How does a binder cover a patch that is oily in some places and charged in others? This site, on a bacterial SMI1/KNR4 family protein, mixes leucines and methionines with arginine, lysine and polar groups, spread over helices and both ends of the chain. A partner has to shield the hydrocarbon from water without burying a charge that has nothing to pair with.

The target sequence is: MKPTNIESLKEILLRLKIRPDFYSLHGGLPNEAYCVDSSGDSWYVYYSERGQKTGLTKFESESKACTYFLNLITSDSIVMSNLE

The starting binder, a nanobody, is: QVQLQESGGGLVQAGGSLRLSCAASGTTDTPDVMGWYRQAPGKERELVAGIFSDGVAFYADSVKSRFTISRDNAKNTVYLQMNSLKPEDTAVYYCAAILKSGPRRLYWGQGTQVTVSS

Computed backbone of the complex, before any changes:
Amino acid sequence: MKPTNIESLKEILLRLKIRPDFYSLHGGLPNEAYCVDSSGDSWYVYYSERGQKTGLTKFESESKACTYFLNLITSDSIVMSNLE
Amino acid sequence: QVQLQESGGGLVQAGGSLRLSCAASGTTDTPDVMGWYRQAPGKERELVAGIFSDGVAFYADSVKSRFTISRDNAKNTVYLQMNSLKPEDTAVYYCAAILKSGPRRLYWGQGTQVTVSS
Repeated sequence: MKPTNIESLKEILLRLKIRPDFYSLHGGLPNEAYCVDSSGDSWYVYYSERGQKTGLTKFESESKACTYFLNLITSDSIVMSNLE
Repeated sequence: QVQLQESGGGLVQAGGSLRLSCAASGTTDTPDVMGWYRQAPGKERELVAGIFSDGVAFYADSVKSRFTISRDNAKNTVYLQMNSLKPEDTAVYYCAAILKSGPRRLYWGQGTQVTVSS
């Protein structure tokens, strides 16, 4: 299964036991978390810290945003060393 | 103590293929997740592909359709079939695993070099 949408991405994150406080699948400005969000026809991926969006990247498809997000969060050594 | 041993790396011309293998030993636990990361010179380590024990796989966008991950649970071994290789795929490829029991984290192999010449 590839994370072609938010629901499949969430399933993979849950199966990997990634702590929910490391991410948001509904955007926002959570403390120290990876985020994916949608606005209009576009999708955005960023890291949220200190009320700011770092590394903001825009995608024209949900599938590309979700695939990018999964690669980004699973490549973070702090996240992957602190699984539930 | 779990140990991950990669094999199958080497030098290959662009457009060619390689098959990587990684065997987990030192545990009777069937790893919950096995997978591959890679690290190119001057870059951070990145996910390539992962596979759960039930065969559900996930891939980085950069390798989709060209790479196929599979596993043999009886042998605690994961495979990465790499086709249509590009110079951009040149990296040290690391096997990784998450065990079902014990500390929930990635365990790492020592890596195998894949070099794709143009």

Both chains are numbered sequentially, with no antibody numbering scheme. All structures and effects on binding, however believable, are computed rather than measured.

At the start, the binder's CDR1 and CDR2 loops meet target M1, R15, L16 and L70. Its framework lies along the helix bearing target T67, N71, T74 and S75, and CDR3 reaches target K17 and the tail from M80 to E84. Each trial makes substitutions in the incumbent, the best design so far, and is compared with it.

## Trial 1: V56→L

What does V56→L do in CDR2? The variant ranks about the same, so the incumbent stays. Leucine rests against target M1 as valine does, and binder R104 gains a hydrogen bond to the backbone of target L16. Extra hydrocarbon at 56 seems to add little.

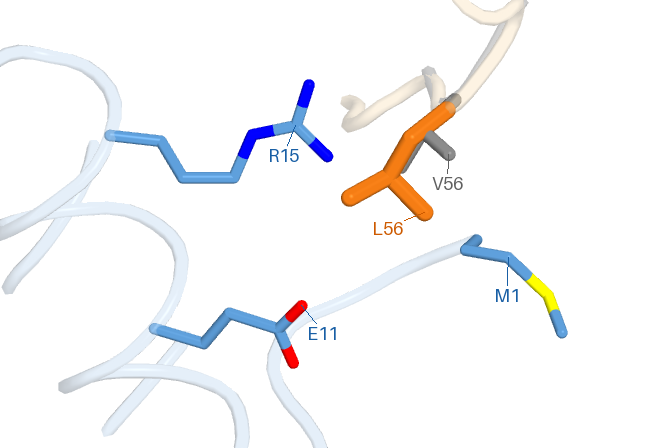
V56→L beside target M1, E11 and R15, with the old side chain gray, the new one orange and the target blue. Only one of the repeated predictions is pictured each time, with dashes for its possible hydrogen bonds; a bond that most other predictions lack is treated as absent in the text.

## Trial 2: D54→Q and R104→K

What follows from D54→Q in CDR2 with R104→K in CDR3? The pair ranks far lower and is dropped. In the incumbent, D54 forms a salt bridge with target R15, while R104 lies against target K17, L83 and E84. The variant has no reliable pose. Glutamine gives up the negative charge and lysine the broad guanidinium group, and either loss could matter.

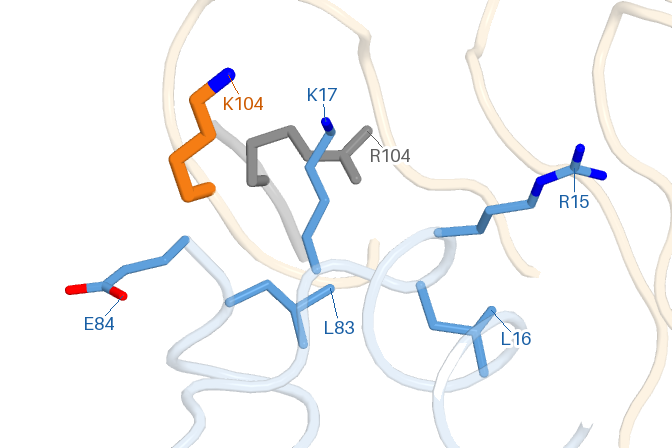
R104→K with target R15, L16, K17, L83 and E84.

## Trial 3: F52→P and R104→I

How does the binder fare with F52→P in CDR2 and R104→I in CDR3? Predicted affinity decreases sharply, and neither is kept. F52 normally covers target R15 and L16, but now the complex cannot be modelled with confidence. Proline removes the aromatic ring and constrains the backbone, while isoleucine lacks arginine's reach toward the target's tail. Their effects cannot be separated.

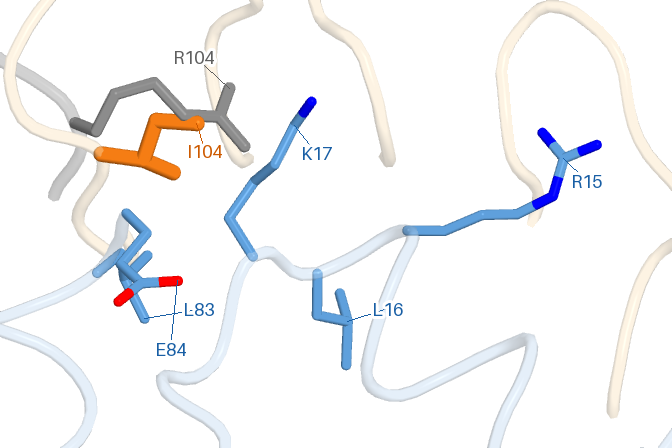
R104→I with target R15, L16, K17, L83 and E84.

## Trial 4: V56→D

What comes of V56→D in CDR2? Predicted affinity increases, making this the incumbent. Aspartate keeps valine's contact with target M1, adds a hydrogen bond to that residue's backbone and forms a salt bridge with target R15. Since leucine makes no real difference here, the gain probably comes from these polar interactions.

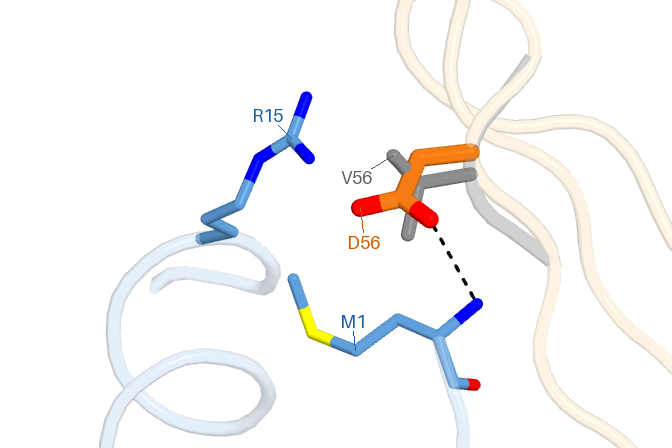
V56→D with target M1 and R15.

## Trial 5: A57→L

What is the effect of A57→L in CDR2? It ranks lower, and alanine stays. Either residue makes a backbone-to-backbone hydrogen bond with target M1, so the longer side chain adds no contact of its own. Elsewhere, binder F58 reaches target I12 and binder D61 pairs with target K2. These gains leave the decline unexplained.

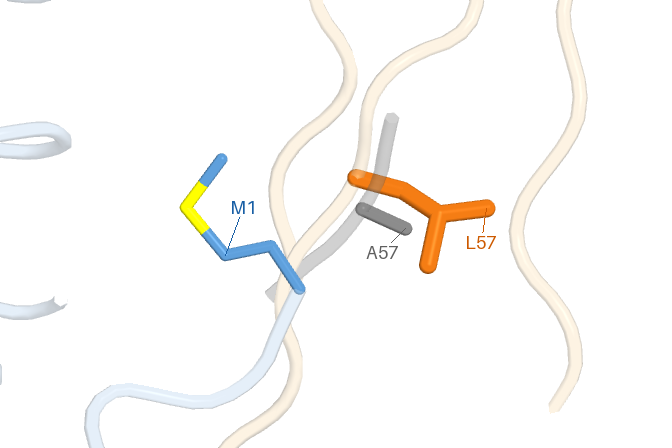
A57→L beside target M1.

## Trial 6: V33→G and A57→I

What happens with V33→G in CDR1 and A57→I in CDR2? The design ranks far lower and is set aside. The binder shifts: glycine only grazes target S75, where valine sat against target L16, and isoleucine loses alanine's backbone bond to target M1. Binder Y37 also leaves target T74, and F52 leaves target L16. Lost packing at 33 or bulk at 57 could be responsible.

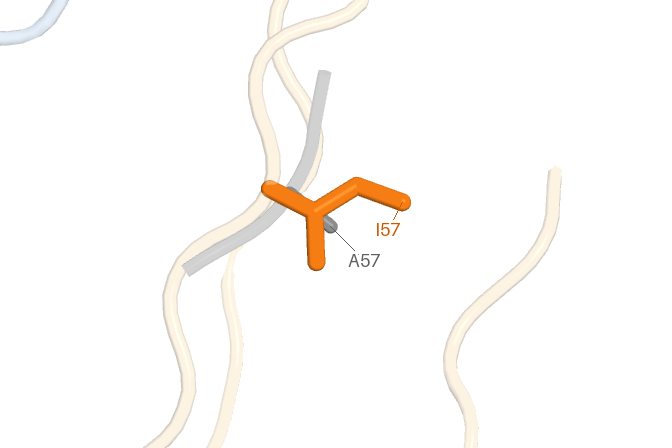
A57→I in superimposed designs, with no target residue near enough to draw.

## Trial 7: I98→E

Where does I98→E, in CDR3, leave the design? Far lower in the ranking, so isoleucine remains. I98 nestles against target L83, whereas the glutamate variant finds no dependable pose. A carboxylate probably pays heavily for shedding water among such hydrophobic neighbours.

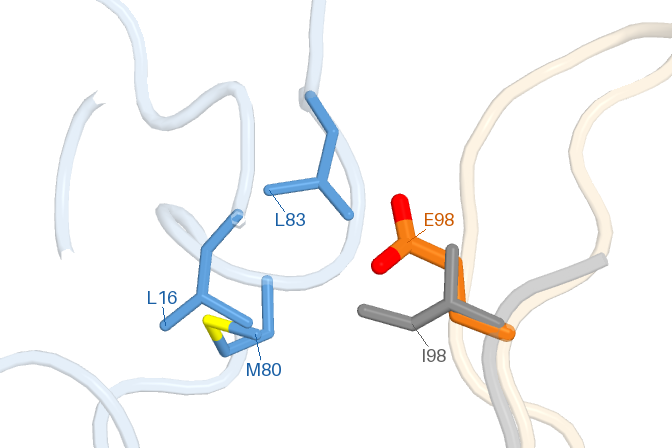
I98→E in superimposed designs, with target L16, M80 and L83.

## Trial 8: F52→Y

How does F52→Y play out in CDR2? There is a large decrease in predicted affinity, and the substitution is discarded. Phenylalanine lies against target R15 and L16, but with tyrosine the binder cannot be placed confidently. The only addition is a hydroxyl, which suggests that the ring's tip has no spare room or no polar partner.

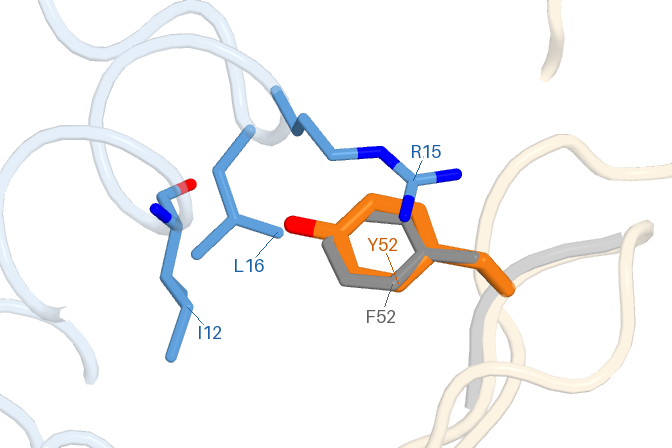
F52→Y in superimposed designs, with target I12, R15 and L16.

## Trial 9: D54→E and R104→M

What about D54→E in CDR2 together with R104→M in CDR3? This pair ranks lower, leaving the incumbent in place. Glutamate preserves the salt bridge to target R15, but methionine loses arginine's contacts with target L83 and E84, including a backbone bond to L83. The pose moves, with binder D32 replacing D56 at target R15 and binder Y37 sliding from target T74 to M80. Either substitution could drive the shift.

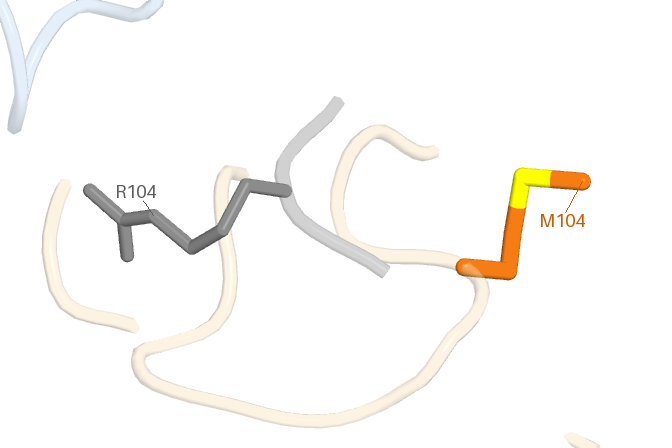
R104→M in superimposed designs, with no target residue close enough to show.

## Trial 10: F52→G and R104→E

What do F52→G in CDR2 and R104→E in CDR3 do together? Predicted affinity decreases steeply, and both are rejected. No trustworthy pose emerges. Glycine removes the ring covering target R15 and L16, while glutamate reverses the charge next to acidic target E84. Each is a plausible cause.

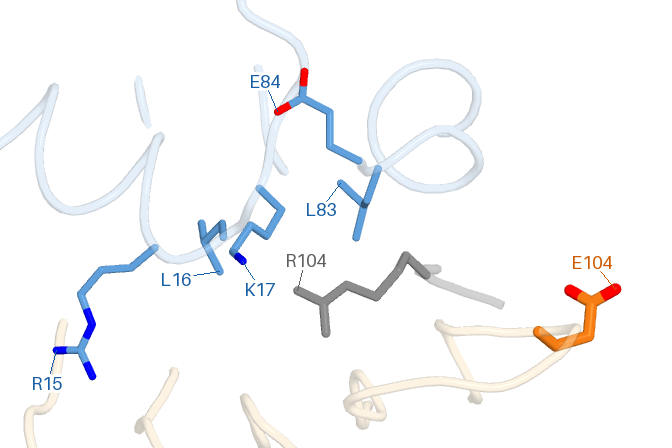
R104→E in superimposed designs, with target R15, L16, K17, L83 and E84.

## Trial 11: F52→M

How does F52→M, in CDR2, compare? It ranks far lower, so phenylalanine stays. Methionine is hydrophobic too, yet no convincing pose replaces the one with the ring against target R15 and L16. Taken with tyrosine, this suggests a need for a side chain both flat and nonpolar.

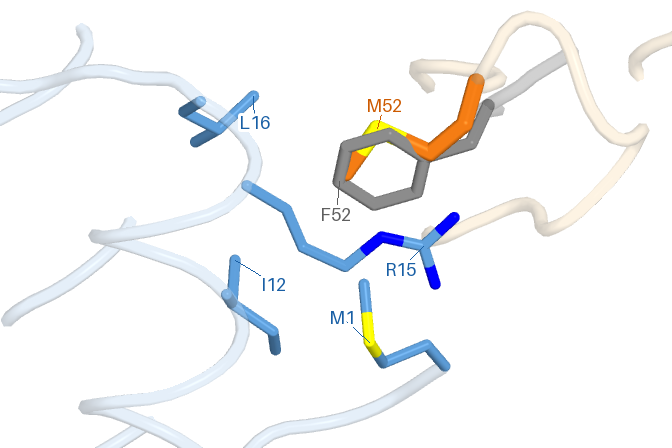
F52→M with target M1, I12, R15 and L16.

## Trial 12: V33→T and L106→R

What results from V33→T in CDR1 with L106→R in CDR3? The variant ranks far lower and goes no further. In the incumbent, V33 touches target L16, and L106 lies against target M80, with their backbones hydrogen-bonded. The variant's placement is uncertain. Both substitutions bring polar groups to oily contacts, so either may be at fault.

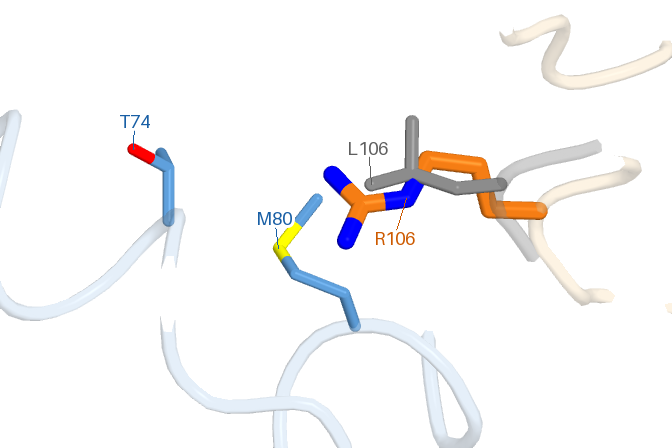
L106→R with target T74 and M80.

## Trial 13: A57→M

What does A57→M bring to CDR2? Predicted affinity decreases, and alanine is retained. The backbone bond to target M1 survives, with nothing added. As with leucine, the contacts do not account for the loss, though a small residue may suit this loop better.

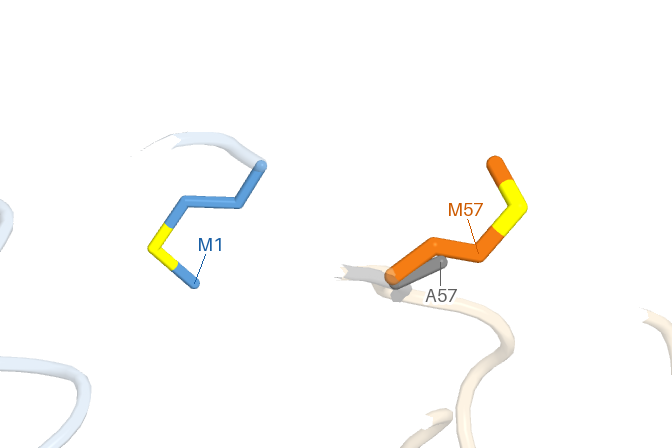
A57→M beside target M1.

## Trial 14: F58→Y and R105→K

How do F58→Y in CDR2 and R105→K in CDR3 turn out? The design ranks higher and becomes the incumbent. Tyrosine rests on target L16 and L70 as phenylalanine did, and lysine takes over arginine's contact with target S81. The unchanged contacts neither explain the gain nor show which substitution earns it. Still, position 58 accommodates a hydroxyl where 52 does not.

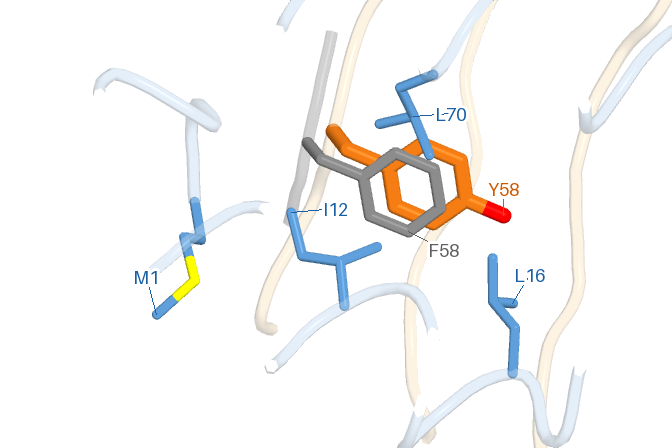
F58→Y with target M1, I12, L16 and L70.

## Trial 15: V33→F

What changes with V33→F in CDR1? Predicted affinity increases, and the substitution is carried forward. Like valine, phenylalanine contacts target L16, probably covering it more fully. Its neighbours adjust: F52 reaches target M1, and Y58 trades target L16 for P3. In the framework, L47 moves its packing from target N71 to T74, and D61 releases target T67. This resettling may contribute as well.

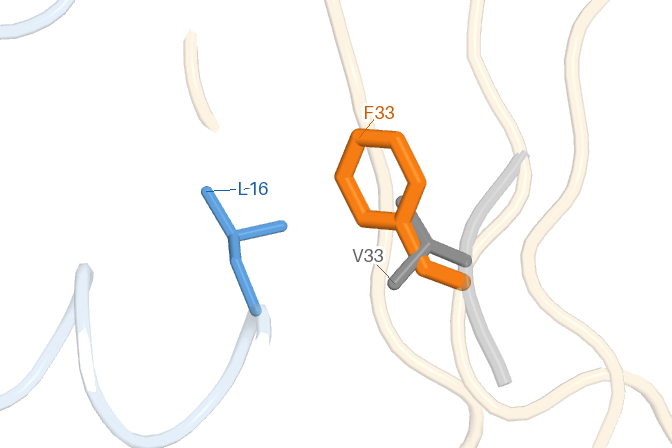
V33→F beside target L16.

## Trial 16: D56→Q and K105→R

What is the outcome of D56→Q in CDR2 with K105→R in CDR3? The pair ranks lower and is not adopted. Glutamine still touches target M1 but loses the bond to its backbone, and the salt bridge with target R15 becomes a hydrogen bond. Arginine meets target S81 as lysine does, while binder R104 loses a bond to the backbone of target E84. The lost charge is a likely cause, though this trial does not isolate it.

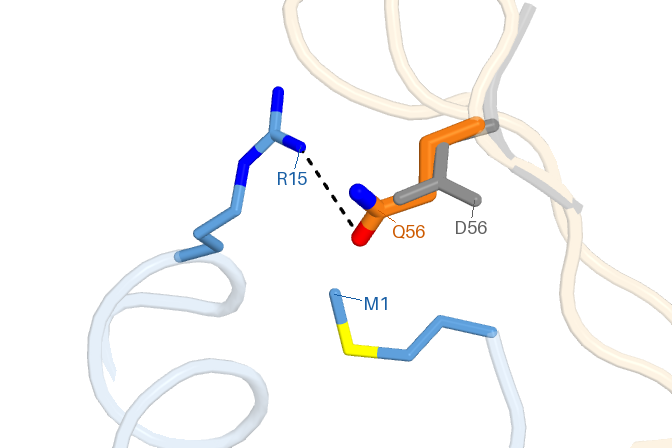
D56→Q with target M1 and R15.

## Trial 17: D54→R and L106→M

How does the design respond to D54→R in CDR2 and L106→M in CDR3? Predicted affinity decreases, and the incumbent stands. Arginine loses aspartate's salt bridge to target R15 and finds no stable partner, while methionine keeps leucine's contacts with target M80. Binder Y37 loses its packing against target T74, and the hydrogen bonds from L47 to target N71 and D56 to target M1 disappear. Repulsion from R15 is plausible, but methionine may share the blame.

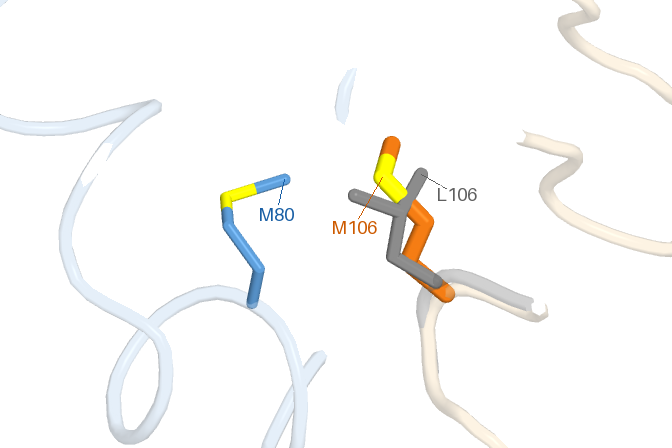
L106→M beside target M80.

## What does this target want from a binder?

The overall best design comes from trial 15 and carries V33→F, V56→D, F58→Y and R105→K. It ranks far higher than the start, with moderate confidence in its predicted interface.

Its sequence is: QVQLQESGGGLVQAGGSLRLSCAASGTTDTPDFMGWYRQAPGKERELVAGIFSDGDAYYADSVKSRFTISRDNAKNTVYLQMNSLKPEDTAVYYCAAILKSGPRKLYWGQGTQVTVSS

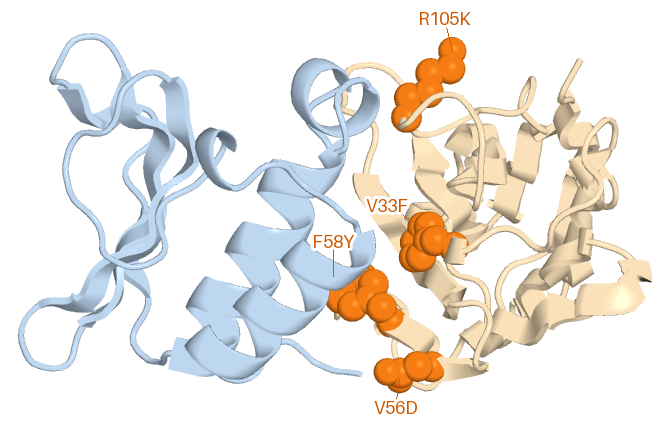
The final complex, with the target pale blue, the binder pale orange and side chains that differ from the start as orange spheres.

The predictions favor nonpolar cover for target L16 and L83, supplied by binder F33, F52 and I98. Position 33 benefits from a larger ring, while 52 prefers phenylalanine even to close relatives. Beside target R15 they favor negative charge: aspartate at 56 helps on its own, and aspartate at 54 is worth keeping, although it is only ever changed alongside another residue. Position 57, which binds target M1 through its backbone, does best as a small alanine.

Along the target's tail, the favored design keeps R104 at L83 and E84 and L106 against M80, though neither binder position is tested alone. Y58 and K105 are supported as a pair. Framework Y37, R45 and L47 hydrogen-bond to the helix bearing target N71, T74 and S75, and are never varied.

The predictions argue against replacing F52, putting an acid at 98 or enlarging 57. More tentatively, they discourage removing negative charge near target R15 and placing polar side chains at 33 or 106.